Client: The target is a hemerythrin-like domain-containing protein from Mycobacteriaceae.

Target sequence: MSATLSAALEHEHRIIDRGIEIFADSADNHVTAEQRDALVNAVAVLRRHIYLEEEYLFPPLRAAGMVGPVMVMVHEHAQMWPLLDQIDECLADGDAAKAAQLCRELLTQLGSHNWKEERILYPQADDTLSAADRDEMSDLVATAQVPEGWVCHGAVKGDQTVS

Starting binder: NPLIERFLKIAKELAKNGTKEEIIDFFKQVAKEVEEAGIDSEDLDIIKELAKDSAKKESSLDVMLFAGMLITTLKIALRRQ

Modelled complex:
Amino acid sequence: MSATLSAALEHEHRIIDRGIEIFADSADNHVTAEQRDALVNAVAVLRRHIYLEEEYLFPPLRAAGMVGPVMVMVHEHAQMWPLLDQIDECLADGDAAKAAQLCRELLTQLGSHNWKEERILYPQADDTLSAADRDEMSDLVATAQVPEGWVCHGAVKGDQTVS
Amino acid sequence: NPLIERFLKIAKELAKNGTKEEIIDFFKQVAKEVEEAGIDSEDLDIIKELAKDSAKKESSLDVMLFAGMLITTLKIALRRQ
């Protein structure tokens, strides 16, 4: 089991990656029910992971001076969120080939995203959150449920200002 | 820190008026100058990878976001000195 908050969050990254990889590796686009269920679960875990970060992890990191890093992470969540929606749609439509293509794109985005969290943000969370805040966050990692209709902050804002 | 102040000033200018080529050159130059400053090898690896990722960005908004992240990361690395 994870001994630190950062280790718990990194472990979720590995769970998410594994579930997506299982589906993405379906070379002939023939998918078993187990592969589809693994992807459905990985997407649900990823949406919840983003929820926990944006609602509970990022606010104290921003307050501690991690404004730029938090803004980049929120921006990248907003890029991934429509991809998750498209994957859900492809699964509902039975379009396994398109879902696999989207999973490979998602894995590329996650690779770039996750190393920044793991190497830059999560170490600062271990250093800057109080013990009580870390314990609360660890409990939330284990128990939290995403509120119905929650969407990541960058997607909700709908910032349409293009410079 | 003079390095950080200069990078921030250049990033602000590039976000307003920079060409794609100028933005790429900026992030390459940042990686080079940080390497020459002699920070810890693990921190240097993080900075170089971040600069490489940042150089791929195409919009002026992304330039400022990634420059901000790079500067924050560099500040953390310099505090370890």

All structures and mutation effects here are inferred from computed predictions, not measured.

The first round is I76G. I76, in the binder's fourth helix, packs against target M66 and Q124. What happens to predicted affinity?

Consultant: It rises, and this variant becomes the parent, the design that further mutations build on. Glycine keeps no steady target contact, and binder M69 loses target M73, but binder E42 and D45 gain salt bridges to target R119. Removing the side chain may let the third helix settle closer.

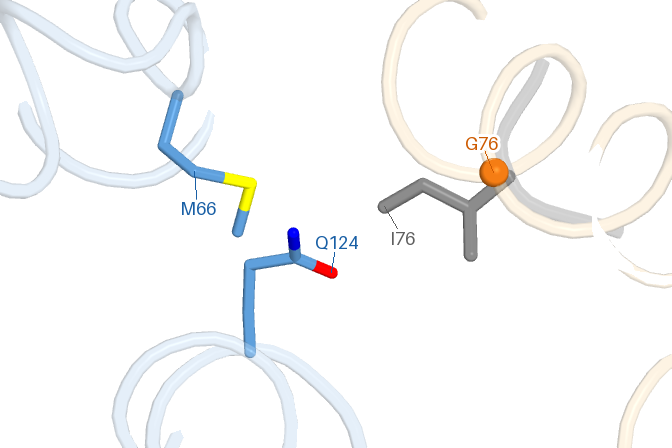
I76G beside target M66 and Q124, with the old side chain in gray, the new one in orange and target residues in blue. These views use one predicted model apiece and draw its polar contacts as dashes; some don't hold up in repeat predictions, and the text doesn't count them.

Client: Binder L65, also in the fourth helix, lies against target M71 and H75. Assume L65F is introduced. Is binding predicted to drop?

Consultant: Yes, sharply. The binder adopts a different pose, with the phenylalanine on target P69, V72, M73, K116, I120 and L121. The ring may favor that largely hydrophobic patch, displacing binder M69 and putting the helix out of register.

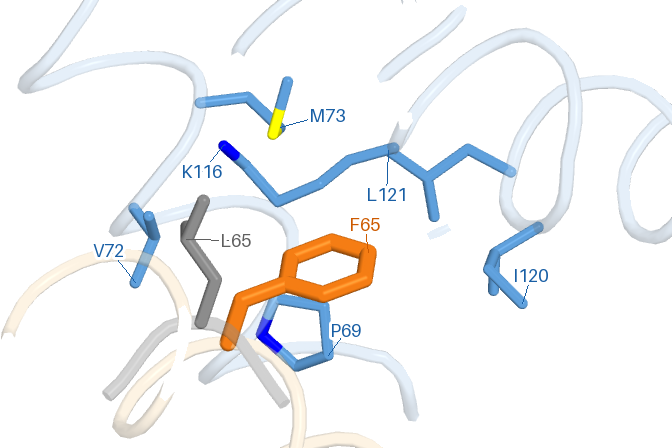
L65F with target P69, V72, M73, K116, I120 and L121, the old binder laid onto the new pose.

Client: Binder L61, near the start of that helix, only grazes target H75 and T161. Describe the predicted consequence of L61E.

Consultant: Decline, and a steep one. Glutamate makes no lasting target contact. Losing such faint contacts hardly explains the result; a charge here may disturb the binder's own packing.

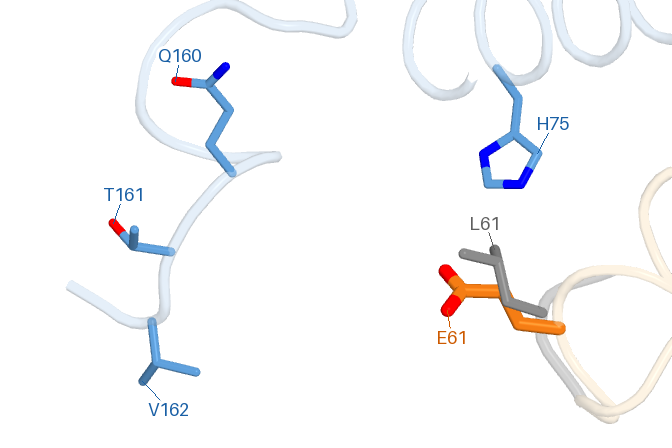
L61E near target H75, Q160, T161 and V162.

Client: Binder I23, in the second helix, and S59, in a loop, have no steady contact with the target. So if I introduce I23K/S59T, does predicted binding go down?

Consultant: Yes, a long way. Neither new residue engages the target. Binder D45 loses its salt bridge to target R119, while binder M69 regains target M73. Lysine might destabilize the fold, but the two mutations cannot be separated.

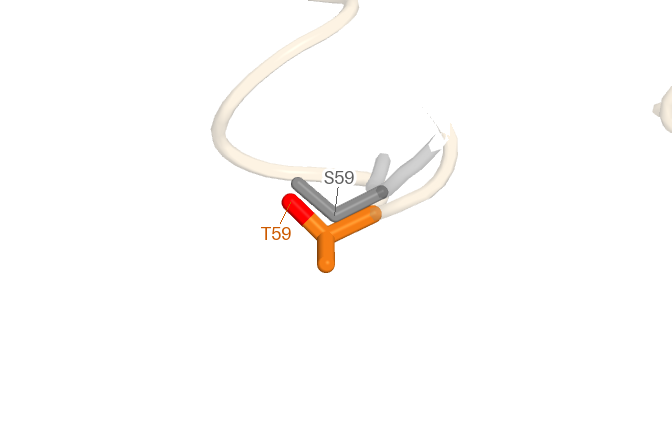
S59T, with no target residue close enough to be drawn.

Client: In the fourth helix, binder D62 hydrogen-bonds to target H75, and binder F66 packs against target V72 and K116. How would D62R/F66W change engagement?

Consultant: It is predicted to weaken greatly. Arginine finds no steady partner, tryptophan rests on target V72, H75 and E76, and the pose shifts, with both salt bridges to target R119 lost. The missing hydrogen bond, the larger ring or both could be responsible.

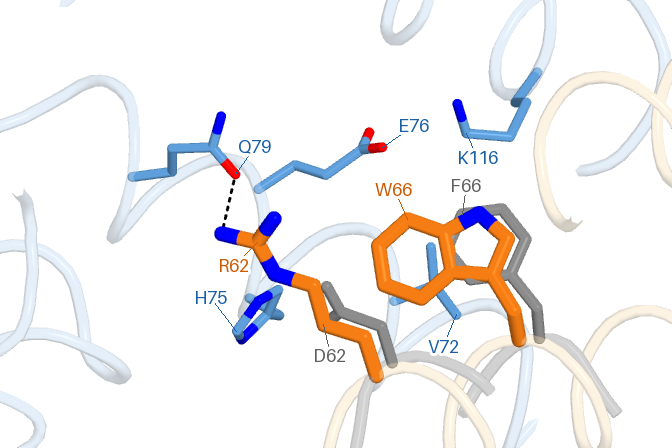
D62R/F66W with target V72, H75, E76, Q79 and K116.

Client: Binder M69, midway along the fourth helix, contacts target P69, V72, K116 and I120. What happens to affinity with M69A?

Consultant: Predicted affinity falls steeply, and the model can no longer place the binder reliably. Methionine reaches between two target helices, and alanine probably leaves that space unfilled.

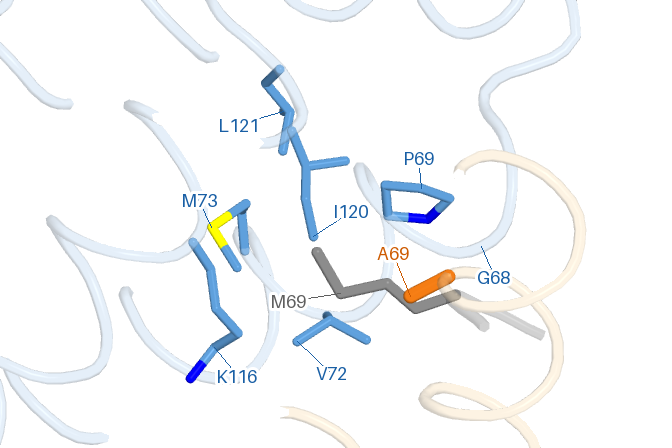
M69A among target G68, P69, V72, M73, K116, I120 and L121.

Client: Binder D53, in the third helix, has a hydrogen bond to target S112 and a salt bridge to target K116. Assume D53Q is introduced. Is binding predicted to drop?

Consultant: No, it is predicted to rise, so D53Q joins I76G in the parent. Glutamine packs against target S112 and hydrogen-bonds to K116, and binder I46 gains contact with target W115. In the starting design the aspartate lies near target E76, so a neutral side chain may avoid repulsion while keeping a polar link to the lysine.

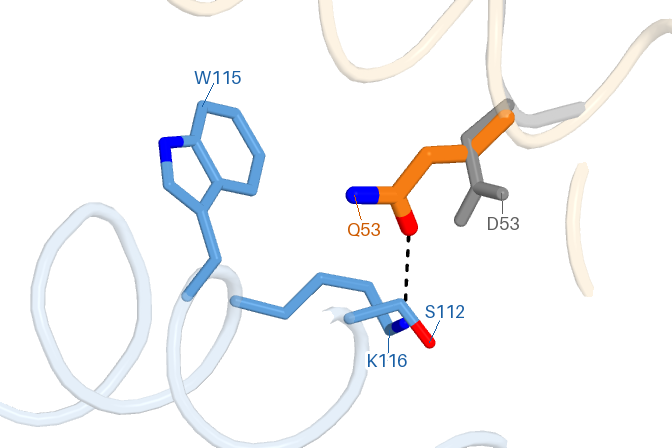
D53Q with target S112, W115 and K116.

Client: In this parent, binder L61 just brushes target H75. What is the predicted consequence of L61I?

Consultant: None to speak of, so the parent keeps leucine. Isoleucine, like glutamate, has no steady target contact, yet it is tolerated. That suggests hydrophobic character matters more here than touching the target.

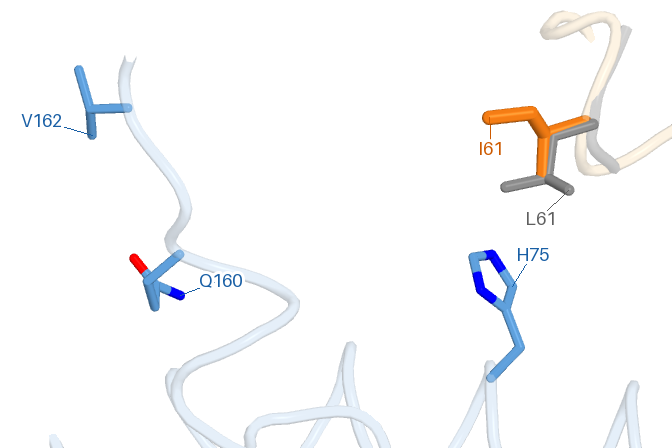
L61I near target H75, Q160 and V162.

Client: Binder T72, in the fourth helix, sits against target M66 and P69. If I introduce T72Q, does binding go down?

Consultant: Yes, the prediction is much worse, with no dependable binding pose. Threonine is compact, and the longer, polar glutamine may not fit against this nonpolar surface.

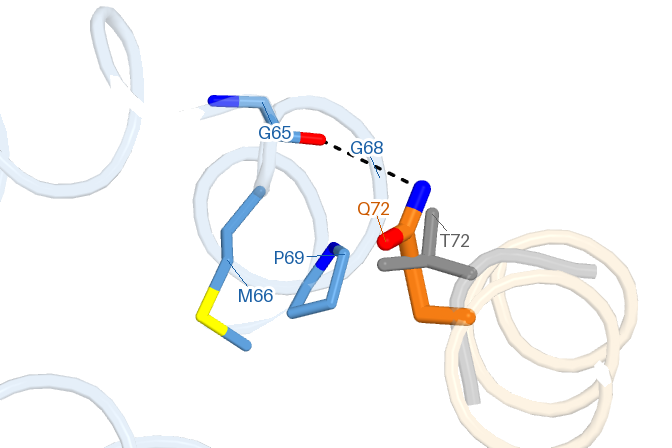
T72Q beside target G65, M66, G68 and P69.

Client: Back to binder D62 and its hydrogen bond to target H75. How would D62P alone change engagement?

Consultant: It weakens predicted engagement considerably. Proline makes only glancing contact with the histidine and may also strain the binder's helix. Both replacements tried here lose the hydrogen bond, which hints that it matters.

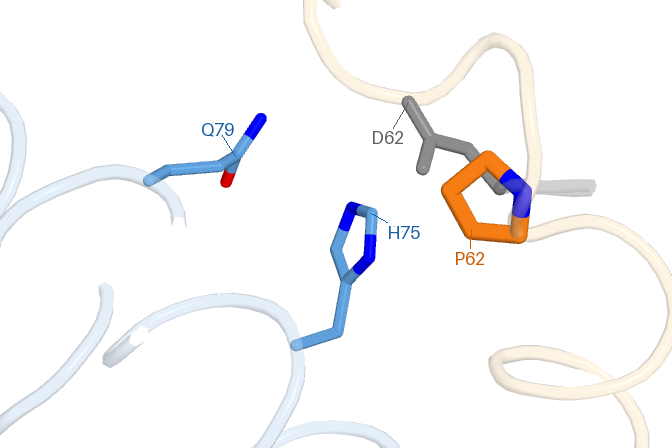
D62P near target H75 and Q79.

Client: Binder E49, in the third helix, lies against target W115. What happens to affinity with E49F?

Consultant: It is predicted to fall sharply. Phenylalanine still packs against the tryptophan, and binder Q53 adds packing with target K116, so the contacts do not explain the loss.

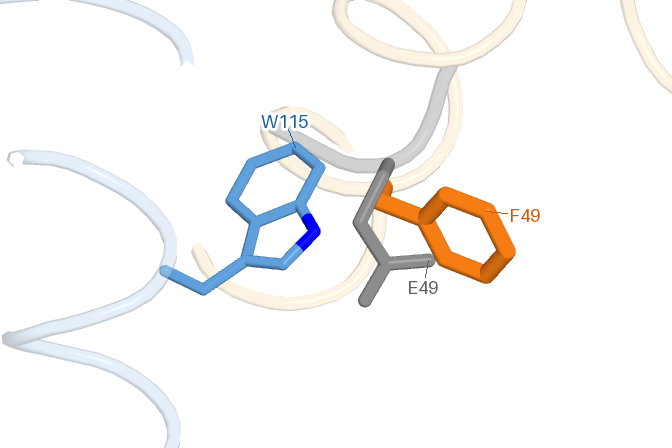
E49F against target W115.

Client: Its neighbor, binder L50, lightly touches target W115, K116 and I120. Assume L50Y is introduced. Is binding predicted to drop?

Consultant: Yes, heavily, and the binder's placement becomes uncertain. Even with such light contacts, there may be too little room for a tyrosine ring and its hydroxyl.

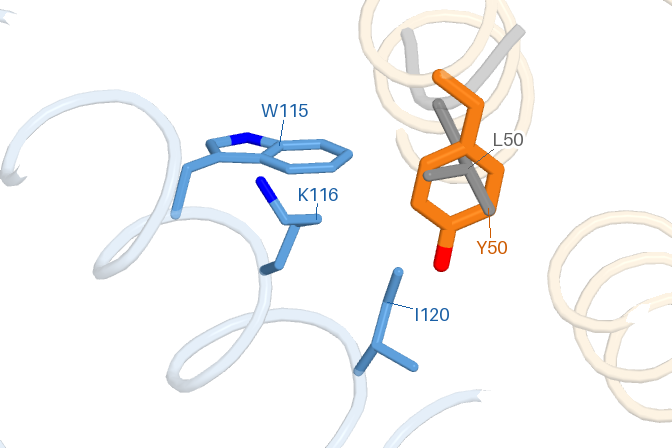
L50Y, laid onto the parent's pose, with target W115, K116 and I120.

Client: Binder F66 packs against target V72 and K116. Describe the predicted consequence of F66L.

Consultant: Decline, a large one. Leucine keeps target K116 but loses V72, and binder I46 loses target R119. New contacts do not compensate: binder K57 forms a salt bridge with target E76, and binder Q53 packs against target K116 and hydrogen-bonds to the backbone of target S112. Phenylalanine seems the right size to span both its partners.

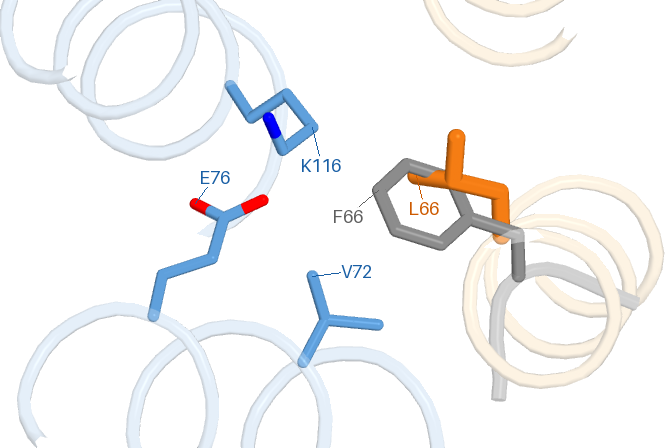
F66L with target V72, E76 and K116.

Client: Binder M69 contacts target P69, V72, K116 and I120, while binder G76 has no steady partner. If I introduce M69F/G76I, does predicted binding go down?

Consultant: No, it goes up, and both mutations enter the parent. Binder F69 keeps all four contacts and adds target M73 and L121, while the restored isoleucine again meets target M66 and Q124. The ring plausibly fills the space between the target helices more completely, but neither mutation is tested alone on this parent, so the credit cannot be divided.

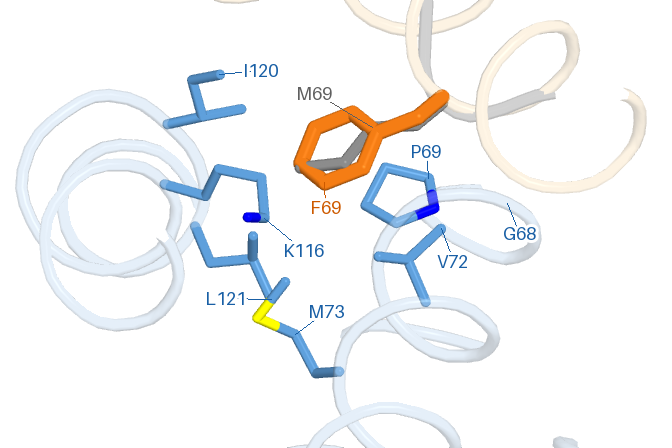
M69F among target G68, P69, V72, M73, K116, I120 and L121.

Client: With binder I76 back against target M66 and Q124, how would I76W change engagement?

Consultant: Predicted engagement weakens greatly. Tryptophan keeps target Q124 but loses M66, and binder E42 loses its salt bridge to target R119. Since glycine and isoleucine each appear in an improved design, the likely problem is excess bulk.

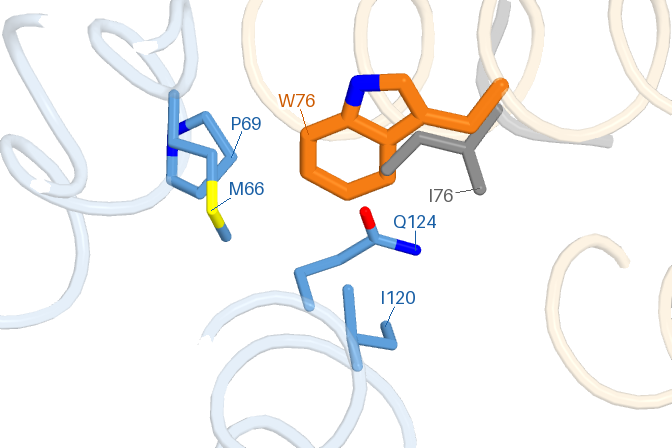
I76W with target M66, P69, I120 and Q124.

Client: Binder L65 still lies against target M71 and H75. What happens to affinity with L65R?

Consultant: Predicted affinity holds about steady, and the parent stays. Arginine retains both contacts and adds a hydrogen bond to target H75. Its flexible chain can apparently stand in for leucine where the rigid phenylalanine ring does not.

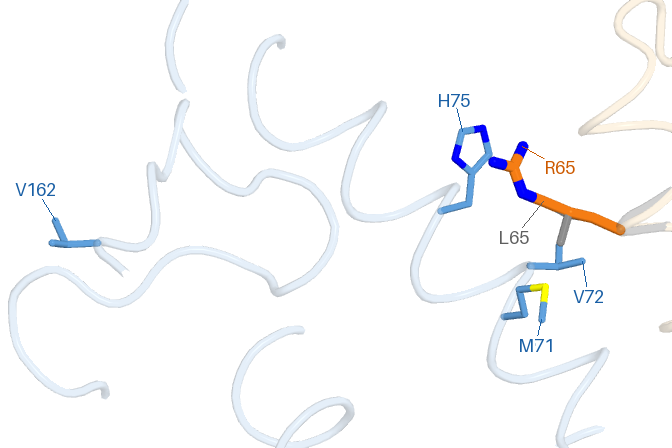
L65R with target M71, V72, H75 and V162.

Client: Which design is best overall?

Consultant: The one carrying D53Q/M69F, with position 76 back at isoleucine. It is predicted to bind far better than the starting design, and its modelled interface is confident.

Final binder: NPLIERFLKIAKELAKNGTKEEIIDFFKQVAKEVEEAGIDSEDLDIIKELAKQSAKKESSLDVMLFAGFLITTLKIALRRQ

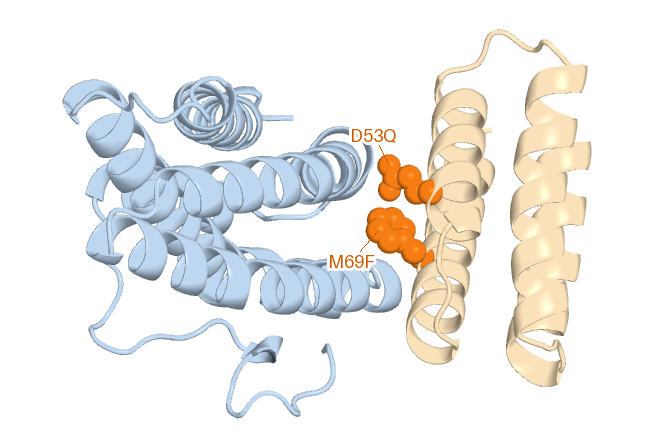
The final complex, with the target in pale blue, the binder in pale orange and the side chains changed from the start as orange spheres.

Client: What does this target want from a binder?

Consultant: The predictions favor a large hydrophobic residue at binder position 69, with phenylalanine covering target P69, V72, M73, K116, I120 and L121. Along the same helix, they favor phenylalanine at 66, compact threonine at 72, aspartate at 62 to hydrogen-bond with target H75, and leucine or arginine at 65. Position 76 accepts isoleucine or, alongside binder M69, glycine.

On the binder's third helix, they prefer neutral glutamine to aspartate at 53, facing target S112 and K116. Binder I46, E49 and L50 pack along target W115, K116, R119 and I120, and binder E42 forms a salt bridge with R119.

The predictions argue against shrinking binder residues 66 or 69, lengthening 72 to glutamine, putting proline at 62, and placing aromatic rings at 49, 50, 65 or 76. They also favor keeping binder position 61 hydrophobic and, less certainly, leaving I23 and S59 alone, even though these residues make little or no contact with the target.